Scientist: The surface to cover is a patch of helices and loops where positive charges sit beside greasy and polar side chains. It belongs to a bacterial Fido domain-containing protein, and the binder is a nanobody. Both chains are numbered straight through from their first residue.
Target, the Fido domain-containing protein: MEYLSGEDILVMHSEIVDATGGTHGIRDTELFISIIERPKASFGGTEMHATVFAKAAVYLESLAQYHVFIDGNKRTALAASARFLFVNGYDLTASNTEVEVFVLRTVEEKLGLEEIADWFESNVKRINS
Starting nanobody: EVQLVESGGGLVQPGGSLRLSCAASGFTISRYRMAWFRQAPGKEREFVAESWSGRPTFYGASVVGRFTMSRDDSKNTVYLQMNSLRAEDTAVYYCAAEDFRILENDFDYWGQGTLVTVSS

Predicted complex (target, then binder):
Amino acid sequence: MEYLSGEDILVMHSEIVDATGGTHGIRDTELFISIIERPKASFGGTEMHATVFAKAAVYLESLAQYHVFIDGNKRTALAASARFLFVNGYDLTASNTEVEVFVLRTVEEKLGLEEIADWFESNVKRINS
Amino acid sequence: EVQLVESGGGLVQPGGSLRLSCAASGFTISRYRMAWFRQAPGKEREFVAESWSGRPTFYGASVVGRFTMSRDDSKNTVYLQMNSLRAEDTAVYYCAAEDFRILENDFDYWGQGTLVTVSS
Repeated sequence: MEYLSGEDILVMHSEIVDATGGTHGIRDTELFISIIERPKASFGGTEMHATVFAKAAVYLESLAQYHVFIDGNKRTALAASARFLFVNGYDLTASNTEVEVFVLRTVEEKLGLEEIADWFESNVKRINS
Repeated sequence: EVQLVESGGGLVQPGGSLRLSCAASGFTISRYRMAWFRQAPGKEREFVAESWSGRPTFYGASVVGRFTMSRDDSKNTVYLQMNSLRAEDTAVYYCAAEDFRILENDFDYWGQGTLVTVSS
């Protein structure tokens, strides 16, 4: 399982904010650190998020809904979850519009991890055929 | 149509206080992330404070402990109480709102700004 580093996510965020003209900044550094570690979380030796899709959902939910950045949270959440799927052998099959609508829905409706993971699982293909 | 109109800016002496208002129309502030930004002449725009439903108010490091952001849902208005003002607080202050329907920027609606001058 290949996880994203804090640096990977900060580079994505910086590029997104530069492209859109938003305000740079981390709102809460300790929250950011927690978000980076959350996909790896285990209790009693059992991973809390066992599948690649569950872990991708953690990236999306954490970055889109917890607002760790001043700006660019939704775009960063999309980029990070897509990157995580890609480095673990999955490519999103949904159109750009469908993915964007889904990300906006996760923020507006505060979708839970199971719903997000189910959506990812239904909208990917394996890269290394 | 979303509109944000700031008011309450003016001239104030160092150590003084001022209260800014931002009246919103076209949406209900209680369901939106609202923020204050400021821009001094020749400087980049600086984050001041944000308020998000169900979350603590968060402040920029340069103003924490001196500024307080609040809201009045019955008037659809957010406020910025600025205390212990310093010359470095001189800026145009902007109100901003997150439109959850827009993916690119979190803050897509901006007011015209209100000038605060801190001068002896």

Colleague: The target's His67 to Arg75 stretch is the conserved Fido motif, and the binder's CDR3 lies along it. There, Glu98 pairs with the target's Lys74, Leu103 rests on the helices, and Asp106 bonds to Asn73. From CDR2, Glu50 pairs with Arg27 and Arg55 reaches Tyr66. Treat all of this with care: the structures and the effects on binding are a prediction model's reasonable guesses, and nothing here has been measured.

Scientist: First candidate: lysine in place of Arg101, in CDR3. The arginine only grazes the target's Leu104. Is this likely to gain or lose affinity?

Colleague: Likely to lose affinity, and by a large predicted margin, so the start remains the running best. The model can't settle the variant on the target. The positive charge is kept and the old contact was slight, so the contacts don't explain the drop.

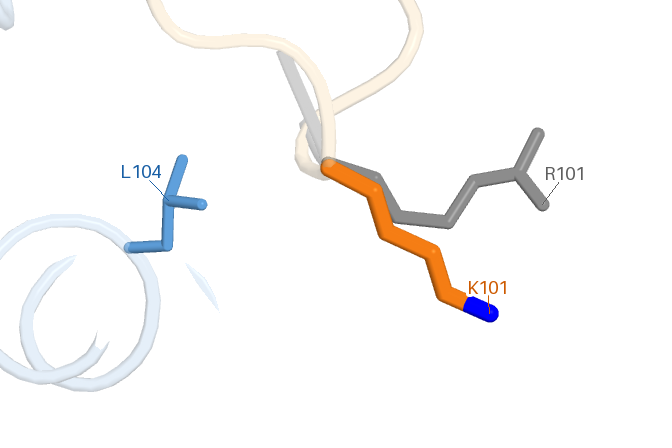
Lysine in place of Arg101, near the target's Leu104 (old side chain gray, new one orange, target residues blue). In every panel, a dashed line is a polar contact in that particular model; a bond that most other predictions lack is treated as absent in the text.

Scientist: Next, tyrosine in place of Asn105, also in CDR3. The asparagine's side chain hydrogen-bonds to Thr20, including its backbone. How does that look for binding?

Colleague: Poor; binding is predicted to deteriorate badly, and the running best stands. No reliable placement comes out. Perhaps the much larger ring crowds a spot that suited a small polar side chain.

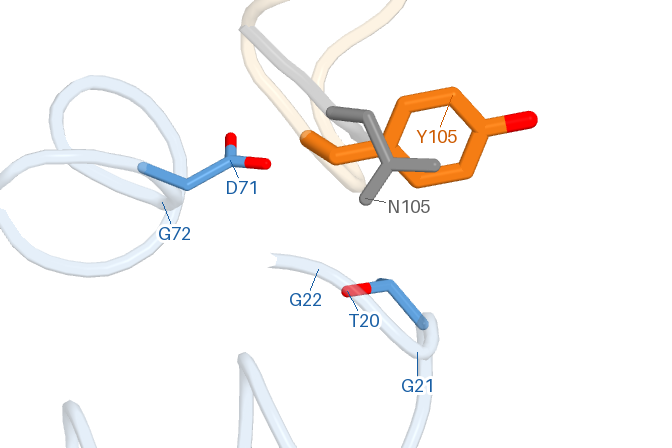
Tyrosine in place of Asn105, with the target's Thr20, Gly21, Gly22, Asp71 and Gly72.

Scientist: Now two changes together: aspartate in place of Glu50, in CDR2, and isoleucine in place of Leu103, in CDR3. Glu50 forms a salt bridge with Arg27; Leu103 packs against Lys74, Arg75, Glu100 and Leu104. Can I order the pair without worrying about losing binding?

Colleague: Yes, binding should hold about steady by the prediction, but with no gain the pair isn't carried forward. Asp50 keeps the salt bridge and also lies against Arg27, while Ile103 adds Val103 to its neighbours. Preserving both the charge and the greasy contact probably explains the tie.

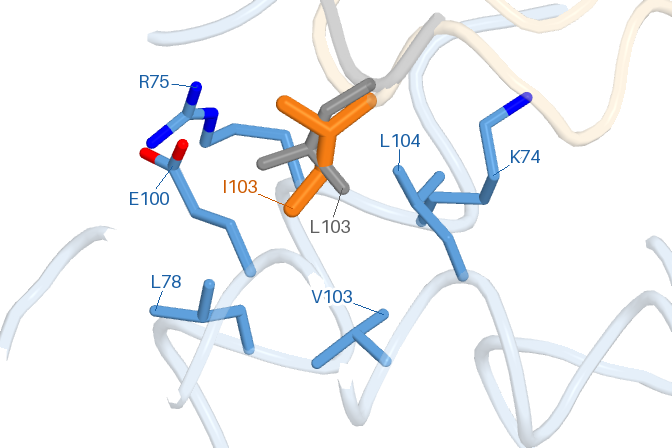
Isoleucine in place of Leu103, with the target's Lys74, Arg75, Leu78, Glu100, Val103 and Leu104.

Scientist: Proline in place of Arg55, in CDR2, on the unchanged start. The arginine's side chain bonds to the backbones of Gln65 and Tyr66 and lies on Tyr66, though it sits near the like-charged Arg27. Gain or lose?

Colleague: Likely to lose affinity, with a large predicted drop; the running best is unchanged. The complex is no longer modelled with any confidence. Proline's side chain can't form those hydrogen bonds, which may well be the reason.

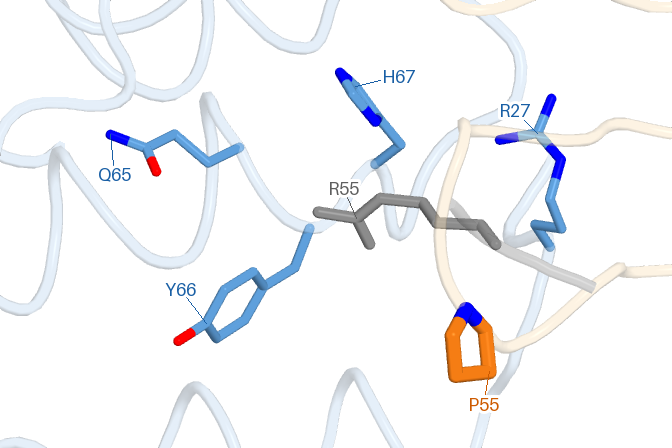
Proline in place of Arg55, with the target's Arg27, Gln65, Tyr66 and His67.

Scientist: Three CDR3 changes: glycine in place of Asp99, phenylalanine in place of Leu103 and lysine in place of Asp106. Asp99 bonds to Lys74 through its backbone, and Leu103 packs as before. Asp106 bonds to Asp71 and Asn73 despite facing Asp71's like charge. How does the trio look?

Colleague: Poor; a large loss of binding is predicted, and nothing is kept. The model finds no dependable pose, so the three can't be told apart. Lysine might seem to suit Asp71, but reversing the charge may upset the bonds to Asn73.

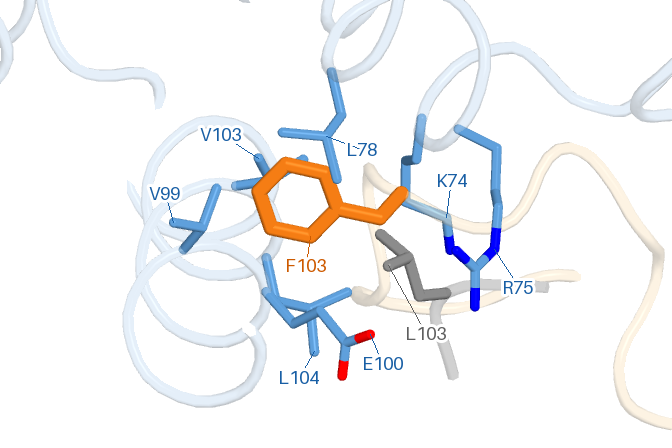
Phenylalanine in place of Leu103, laid onto the earlier design's pose, near the target's Lys74, Arg75, Glu100 and Leu104.

Scientist: Another three: leucine in place of Phe58, glutamate in place of Asp99 and threonine in place of Glu104. Phe58, in CDR2, covers Arg27; Asp99 has its backbone bond to Lys74; Glu104 just brushes Thr20 and Arg75. Can I order this safely?

Colleague: No, binding likely drops, and the predicted fall is large. The running best stays. With no trustworthy pose, the blame can't be assigned, though leucine does lack the aromatic ring that lay against Arg27.

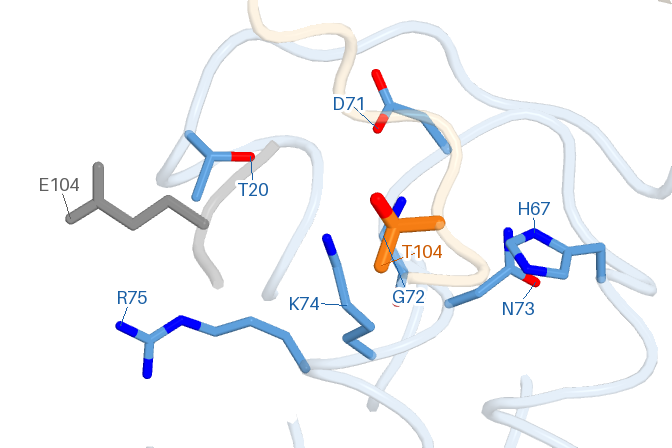
Threonine in place of Glu104, laid onto the earlier design's pose, near the target's Thr20, Asn73, Lys74 and Arg75.

Scientist: Then tyrosine in place of Glu50, methionine in place of Phe58 and asparagine in place of Asp106. Those remove the salt bridge to Arg27, the ring beside it, and the acid bonded to Asn73. Gain or lose?

Colleague: Likely to lose affinity, again by a wide predicted margin, so none is adopted. The binder's position becomes uncertain. One plausible cause is that tyrosine has no negative charge to offer Arg27, but the changes came together.

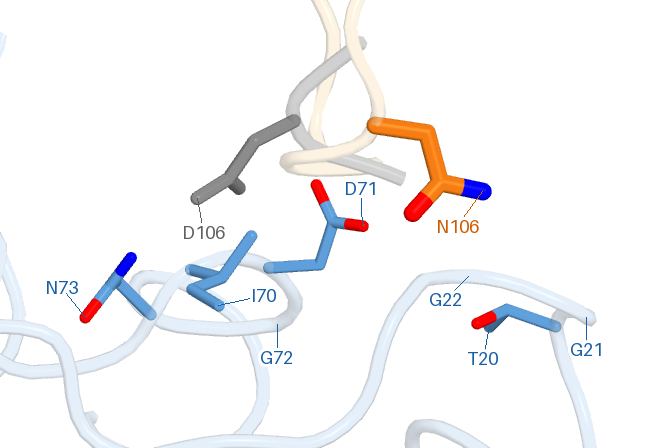
Asparagine in place of Asp106, with the target's Thr20, Ile70, Asp71, Gly72 and Asn73.

Scientist: What about isoleucine in place of Leu103 by itself? The leucine packs on Lys74, Arg75, Glu100 and Leu104. How does it look?

Colleague: Poor; binding is predicted to weaken, plainly rather than drastically. The running best keeps its leucine. The model loses its grip on the pose, although the same isoleucine held steady beside Asp50. Both side chains are greasy and equal in size, so the contacts leave that difference unexplained.

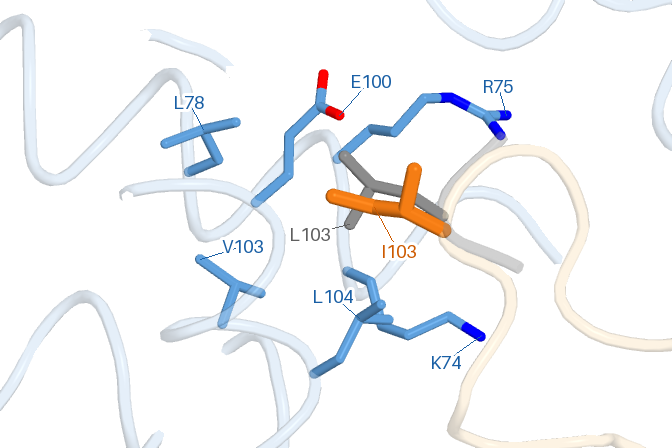
Isoleucine in place of Leu103 alone, with the target's Lys74, Arg75, Leu78, Glu100, Val103 and Leu104.

Scientist: Next, alanine in place of Glu50, aspartate in place of Glu104 and tryptophan in place of Phe107. Glu50 holds Arg27, Glu104 brushes Thr20 and Arg75, and Phe107, late in CDR3, skims Ile70 and Asp71. Can I order it without worry?

Colleague: No, binding likely drops, and the model expects a large loss. The running best carries on as it was. No firm pose emerges. Alanine leaves Arg27 without its charge partner, a likely contributor, but the other two changes aren't cleared.

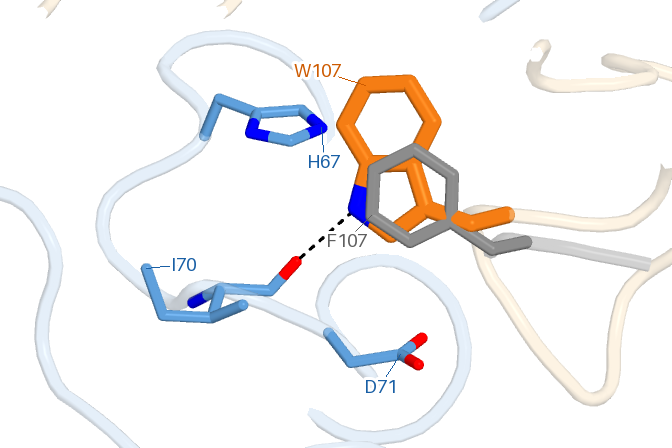
Tryptophan in place of Phe107, with the target's His67, Ile70 and Asp71.

Scientist: Back to aspartate in place of Glu50 and isoleucine in place of Leu103, now with lysine in place of Arg101. The old residues pair with Arg27, pack on the helices and graze Leu104. Gain or lose?

Colleague: Likely to gain affinity, a plain predicted improvement, so all three go into the running best. Asp50 keeps Arg27, Lys101 still grazes Leu104, and Ile103 now reaches Leu78 and Val103 and bonds to Arg75 backbone to backbone. Glu104 also forms a salt bridge with Arg75, which may help. The earlier pair only tied, so lysine seems to add something in this setting, though it failed alone.

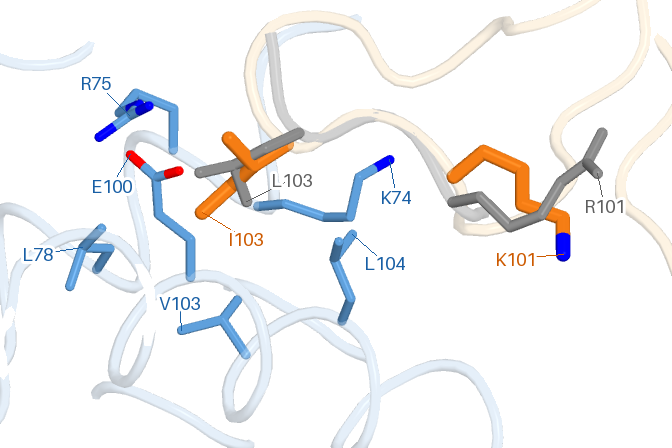
Isoleucine in place of Leu103 and lysine in place of Arg101, with the target's Lys74, Arg75, Leu78, Glu100, Val103 and Leu104.

Scientist: On that design, lysine in place of Arg31, in CDR1, and proline in place of Thr57, in CDR2. Arg31 barely reaches Glu108, and Thr57 touches nothing. How does this look?

Colleague: Promising: binding is predicted to improve, and both changes are carried forward. Yet neither new residue makes a steady contact with the target. The interface doesn't account for the gain, and the two can't be separated.

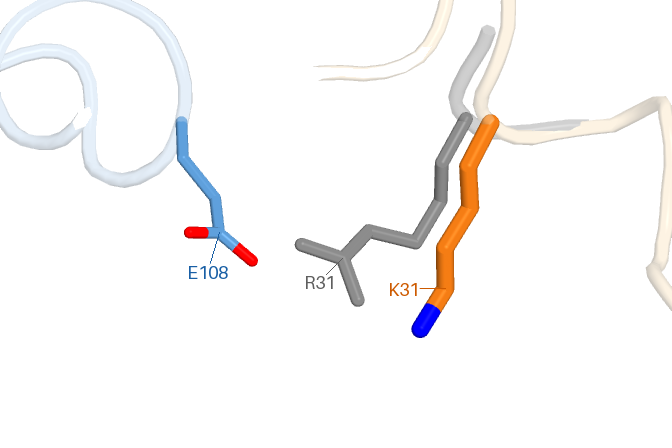
Lysine in place of Arg31, near the target's Glu108.

Scientist: Now asparagine in place of Asp50, tyrosine in place of Phe100 and leucine in place of Ile102. Asp50 pairs with Arg27, Phe100 packs on Val107 and Glu108, and Ile102 bonds to Lys74 through its backbone. Safe to order?

Colleague: No, binding likely drops, with a large predicted loss; the running best is kept. The pose dissolves. Asparagine is nearly the shape of aspartate but uncharged, so a weaker hold on Arg27 is a fair guess, not an isolated cause.

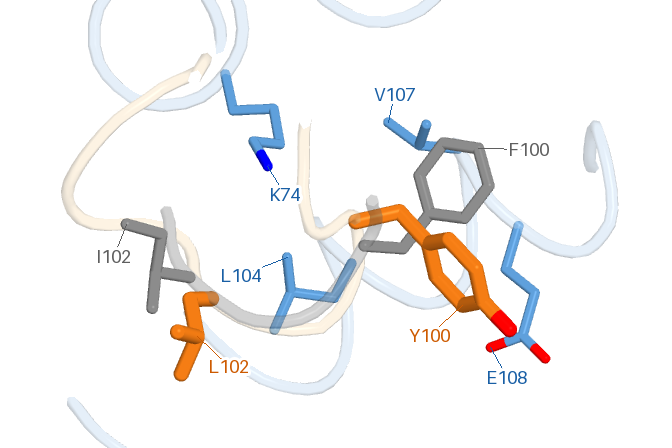
Tyrosine in place of Phe100 and leucine in place of Ile102, with the target's Lys74, Leu104, Val107 and Glu108.

Scientist: Tyrosine in place of Asp50, tyrosine in place of Phe58 and leucine in place of Ile103? The first two residues both work on Arg27, and Ile103 packs on Lys74, Arg75, Leu78, Glu100 and Val103. Gain or lose?

Colleague: Likely to lose affinity, and heavily by the prediction, so none is taken up. The model can't place the binder with conviction. Position 50 has again lost the charge that faces Arg27, which may matter most, but three changes are mixed here.

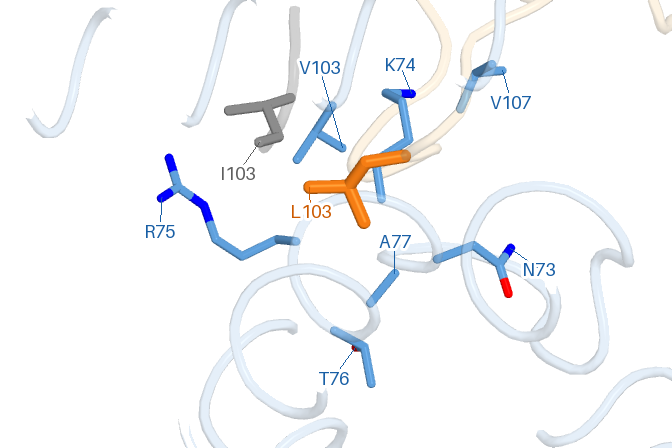
Leucine in place of Ile103, laid onto the earlier design's pose, near the target's Lys74, Arg75, Val103 and Val107.

Scientist: Next, aspartate in place of Trp52 and arginine in place of Ser53, both in CDR2, plus tryptophan in place of Phe107. Trp52 packs on Arg27 and His67, Ser53 touches nothing, and Phe107 skims Ile70 and Asp71. How does it look?

Colleague: Promising: a plain gain in binding is predicted, and all three join the running best. Arg53's side chain bonds to the backbones of Val107 and Glu108, despite Lys110's like charge nearby. Trp107 bonds to Ile70's backbone and packs on Asp71, while Asp52 touches little. These new polar contacts probably outweigh some lost ones, such as Arg33's bond to Ile70, but no single change earns the credit.

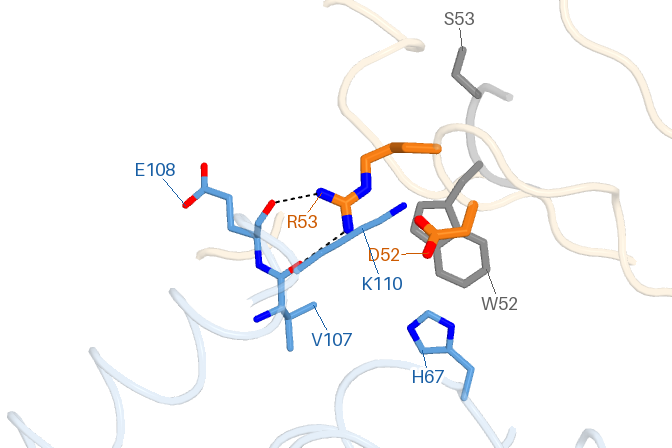
Arginine in place of Ser53 and aspartate in place of Trp52, the old binder laid onto the new pose, with the target's His67, Val107, Glu108 and Lys110.

Scientist: Then glycine in place of Arg33, in CDR1, lysine in place of Arg53 and methionine in place of Glu104. Arg33 packs on His67, Arg53 has its new bonds, and Glu104 pairs with Arg75. Can I order that?

Colleague: No, binding likely drops, by a large predicted amount, and the running best is untouched. No convincing pose survives. Methionine can't replace the salt bridge to Arg75, one possible reason among three changes.

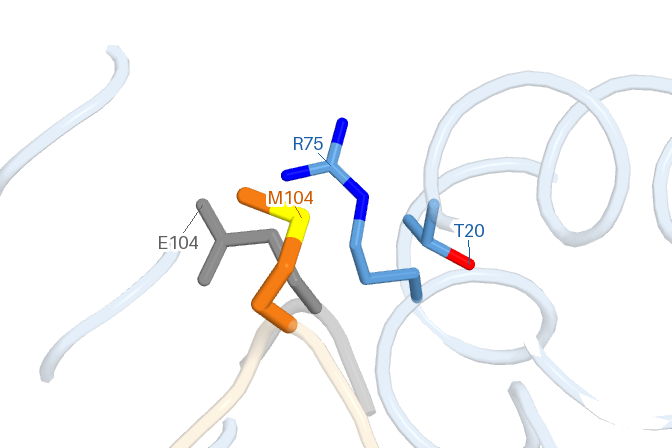
Methionine in place of Glu104, with the target's Thr20 and Arg75.

Scientist: A single change: asparagine in place of Asp108, at the end of CDR3. The aspartate has no steady contact with the target. Gain or lose?

Colleague: Likely to gain affinity, a plain predicted improvement, so it is carried forward. Asn108 touches nothing either. Nearby, Asp99 regains its backbone bond to Lys74, while Asn105 loses its bond to Thr20 and Asp106 its salt bridge to Lys74. That balance doesn't explain the gain.

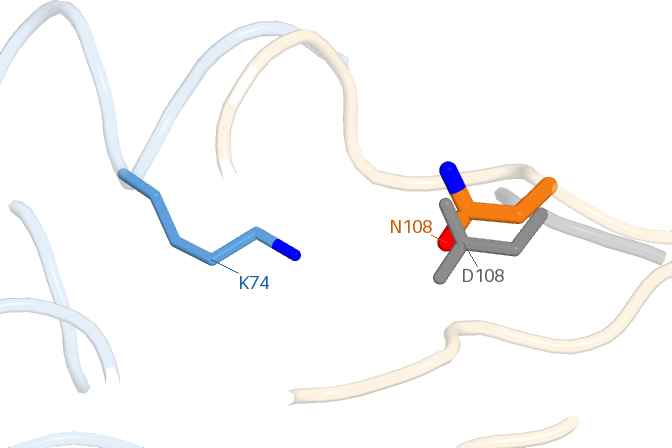
Asparagine in place of Asp108, near the target's Lys74.

Scientist: Now histidine in place of Arg33, arginine in place of Phe58 and tyrosine in place of Asn105. Arg33 packs on His67, Phe58 on Arg27 and Asp28, and Asn105 bonds to Lys74 through its backbone. How does it look?

Colleague: Poor; binding is predicted to deteriorate sharply, and the running best stays. Here the contacts are visible: His33 bonds to His67, and Tyr105 packs on Thr20 and Gly21. But Arg58 sits by Arg27, and that like charge may hurt. Lys101 also loses its salt bridge to Glu108.

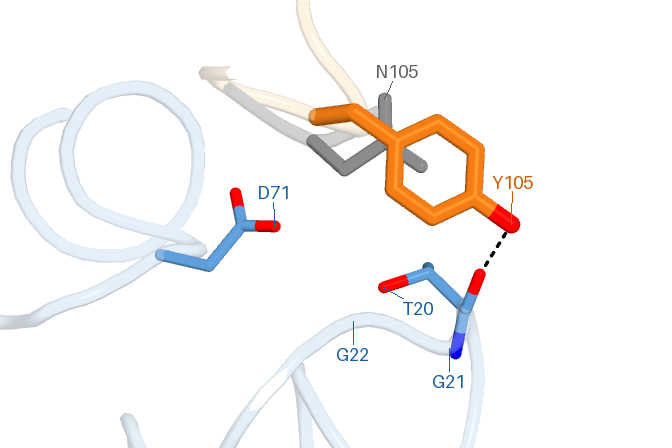
Tyrosine in place of Asn105, with the target's Thr20, Gly21, Gly22 and Asp71.

Scientist: And tyrosine in place of Phe58 with alanine in place of Asn108? Phe58 packs on Arg27 and Asp28; Asn108 touches nothing. Can I order it without worrying?

Colleague: No, binding likely drops, a plain predicted loss, so neither is kept. Tyr58 holds the same packing and even bonds to Arg27's backbone, and Asn105 regains Thr20. The contacts look no poorer, so the reason stays open.

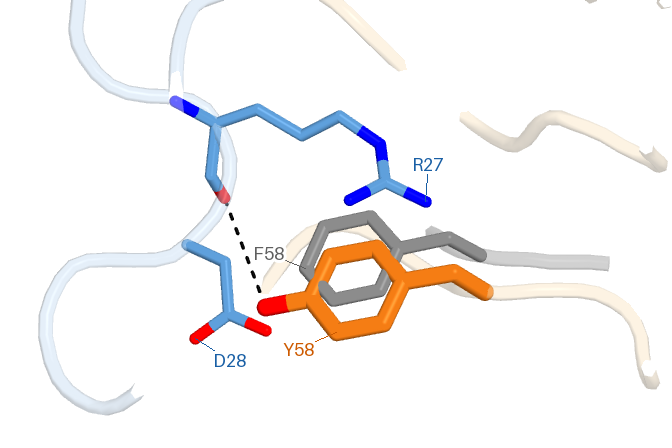
Tyrosine in place of Phe58, with the target's Arg27 and Asp28.

Scientist: So which design is the overall best?

Colleague: The one carrying Asn108, predicted to bind far better than the start. It has nine changes: Lys31, Asp50, Asp52, Arg53, Pro57, Lys101, Ile103, Trp107 and Asn108.
Final design: EVQLVESGGGLVQPGGSLRLSCAASGFTISKYRMAWFRQAPGKEREFVADSDRGRPPFYGASVVGRFTMSRDDSKNTVYLQMNSLRAEDTAVYYCAAEDFKIIENDWNYWGQGTLVTVSS

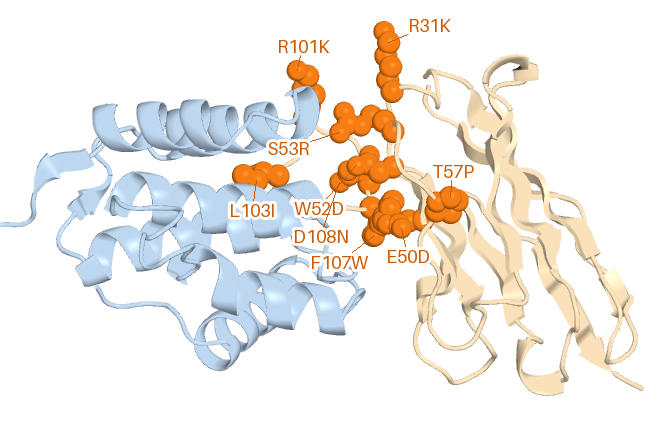
The whole final complex, target pale blue and binder pale orange, with the side chains that differ from the start as orange spheres.

Scientist: What does this target want from a binder, then?

Colleague: The predictions favor an acid at position 50 facing Arg27: aspartate served well, while tyrosine, alanine and asparagine all came with large losses, though always in company. Beside it, Phe58 is best left alone; leucine, methionine, arginine and tyrosine all appeared in losing combinations. Arg55 should stay a long, hydrogen-bonding side chain, since proline failed alone.

Along CDR3, they favor Glu98 for Lys74, a greasy residue at 103 against the helices, and the native Asn105 and Asp106. Lys101 can pair with Glu108, and Arg53 and Trp107 add polar reach, though they arrived together with Asp52.

Avoid uncharged residues at 50, extra positive charge beside Arg27, and a bulky ring at 105. Also avoid judging a change out of context: Lys101 and Ile103 each looked worse alone, yet belong to the best design. And some gains, like Asn108, have no explanation in the contacts.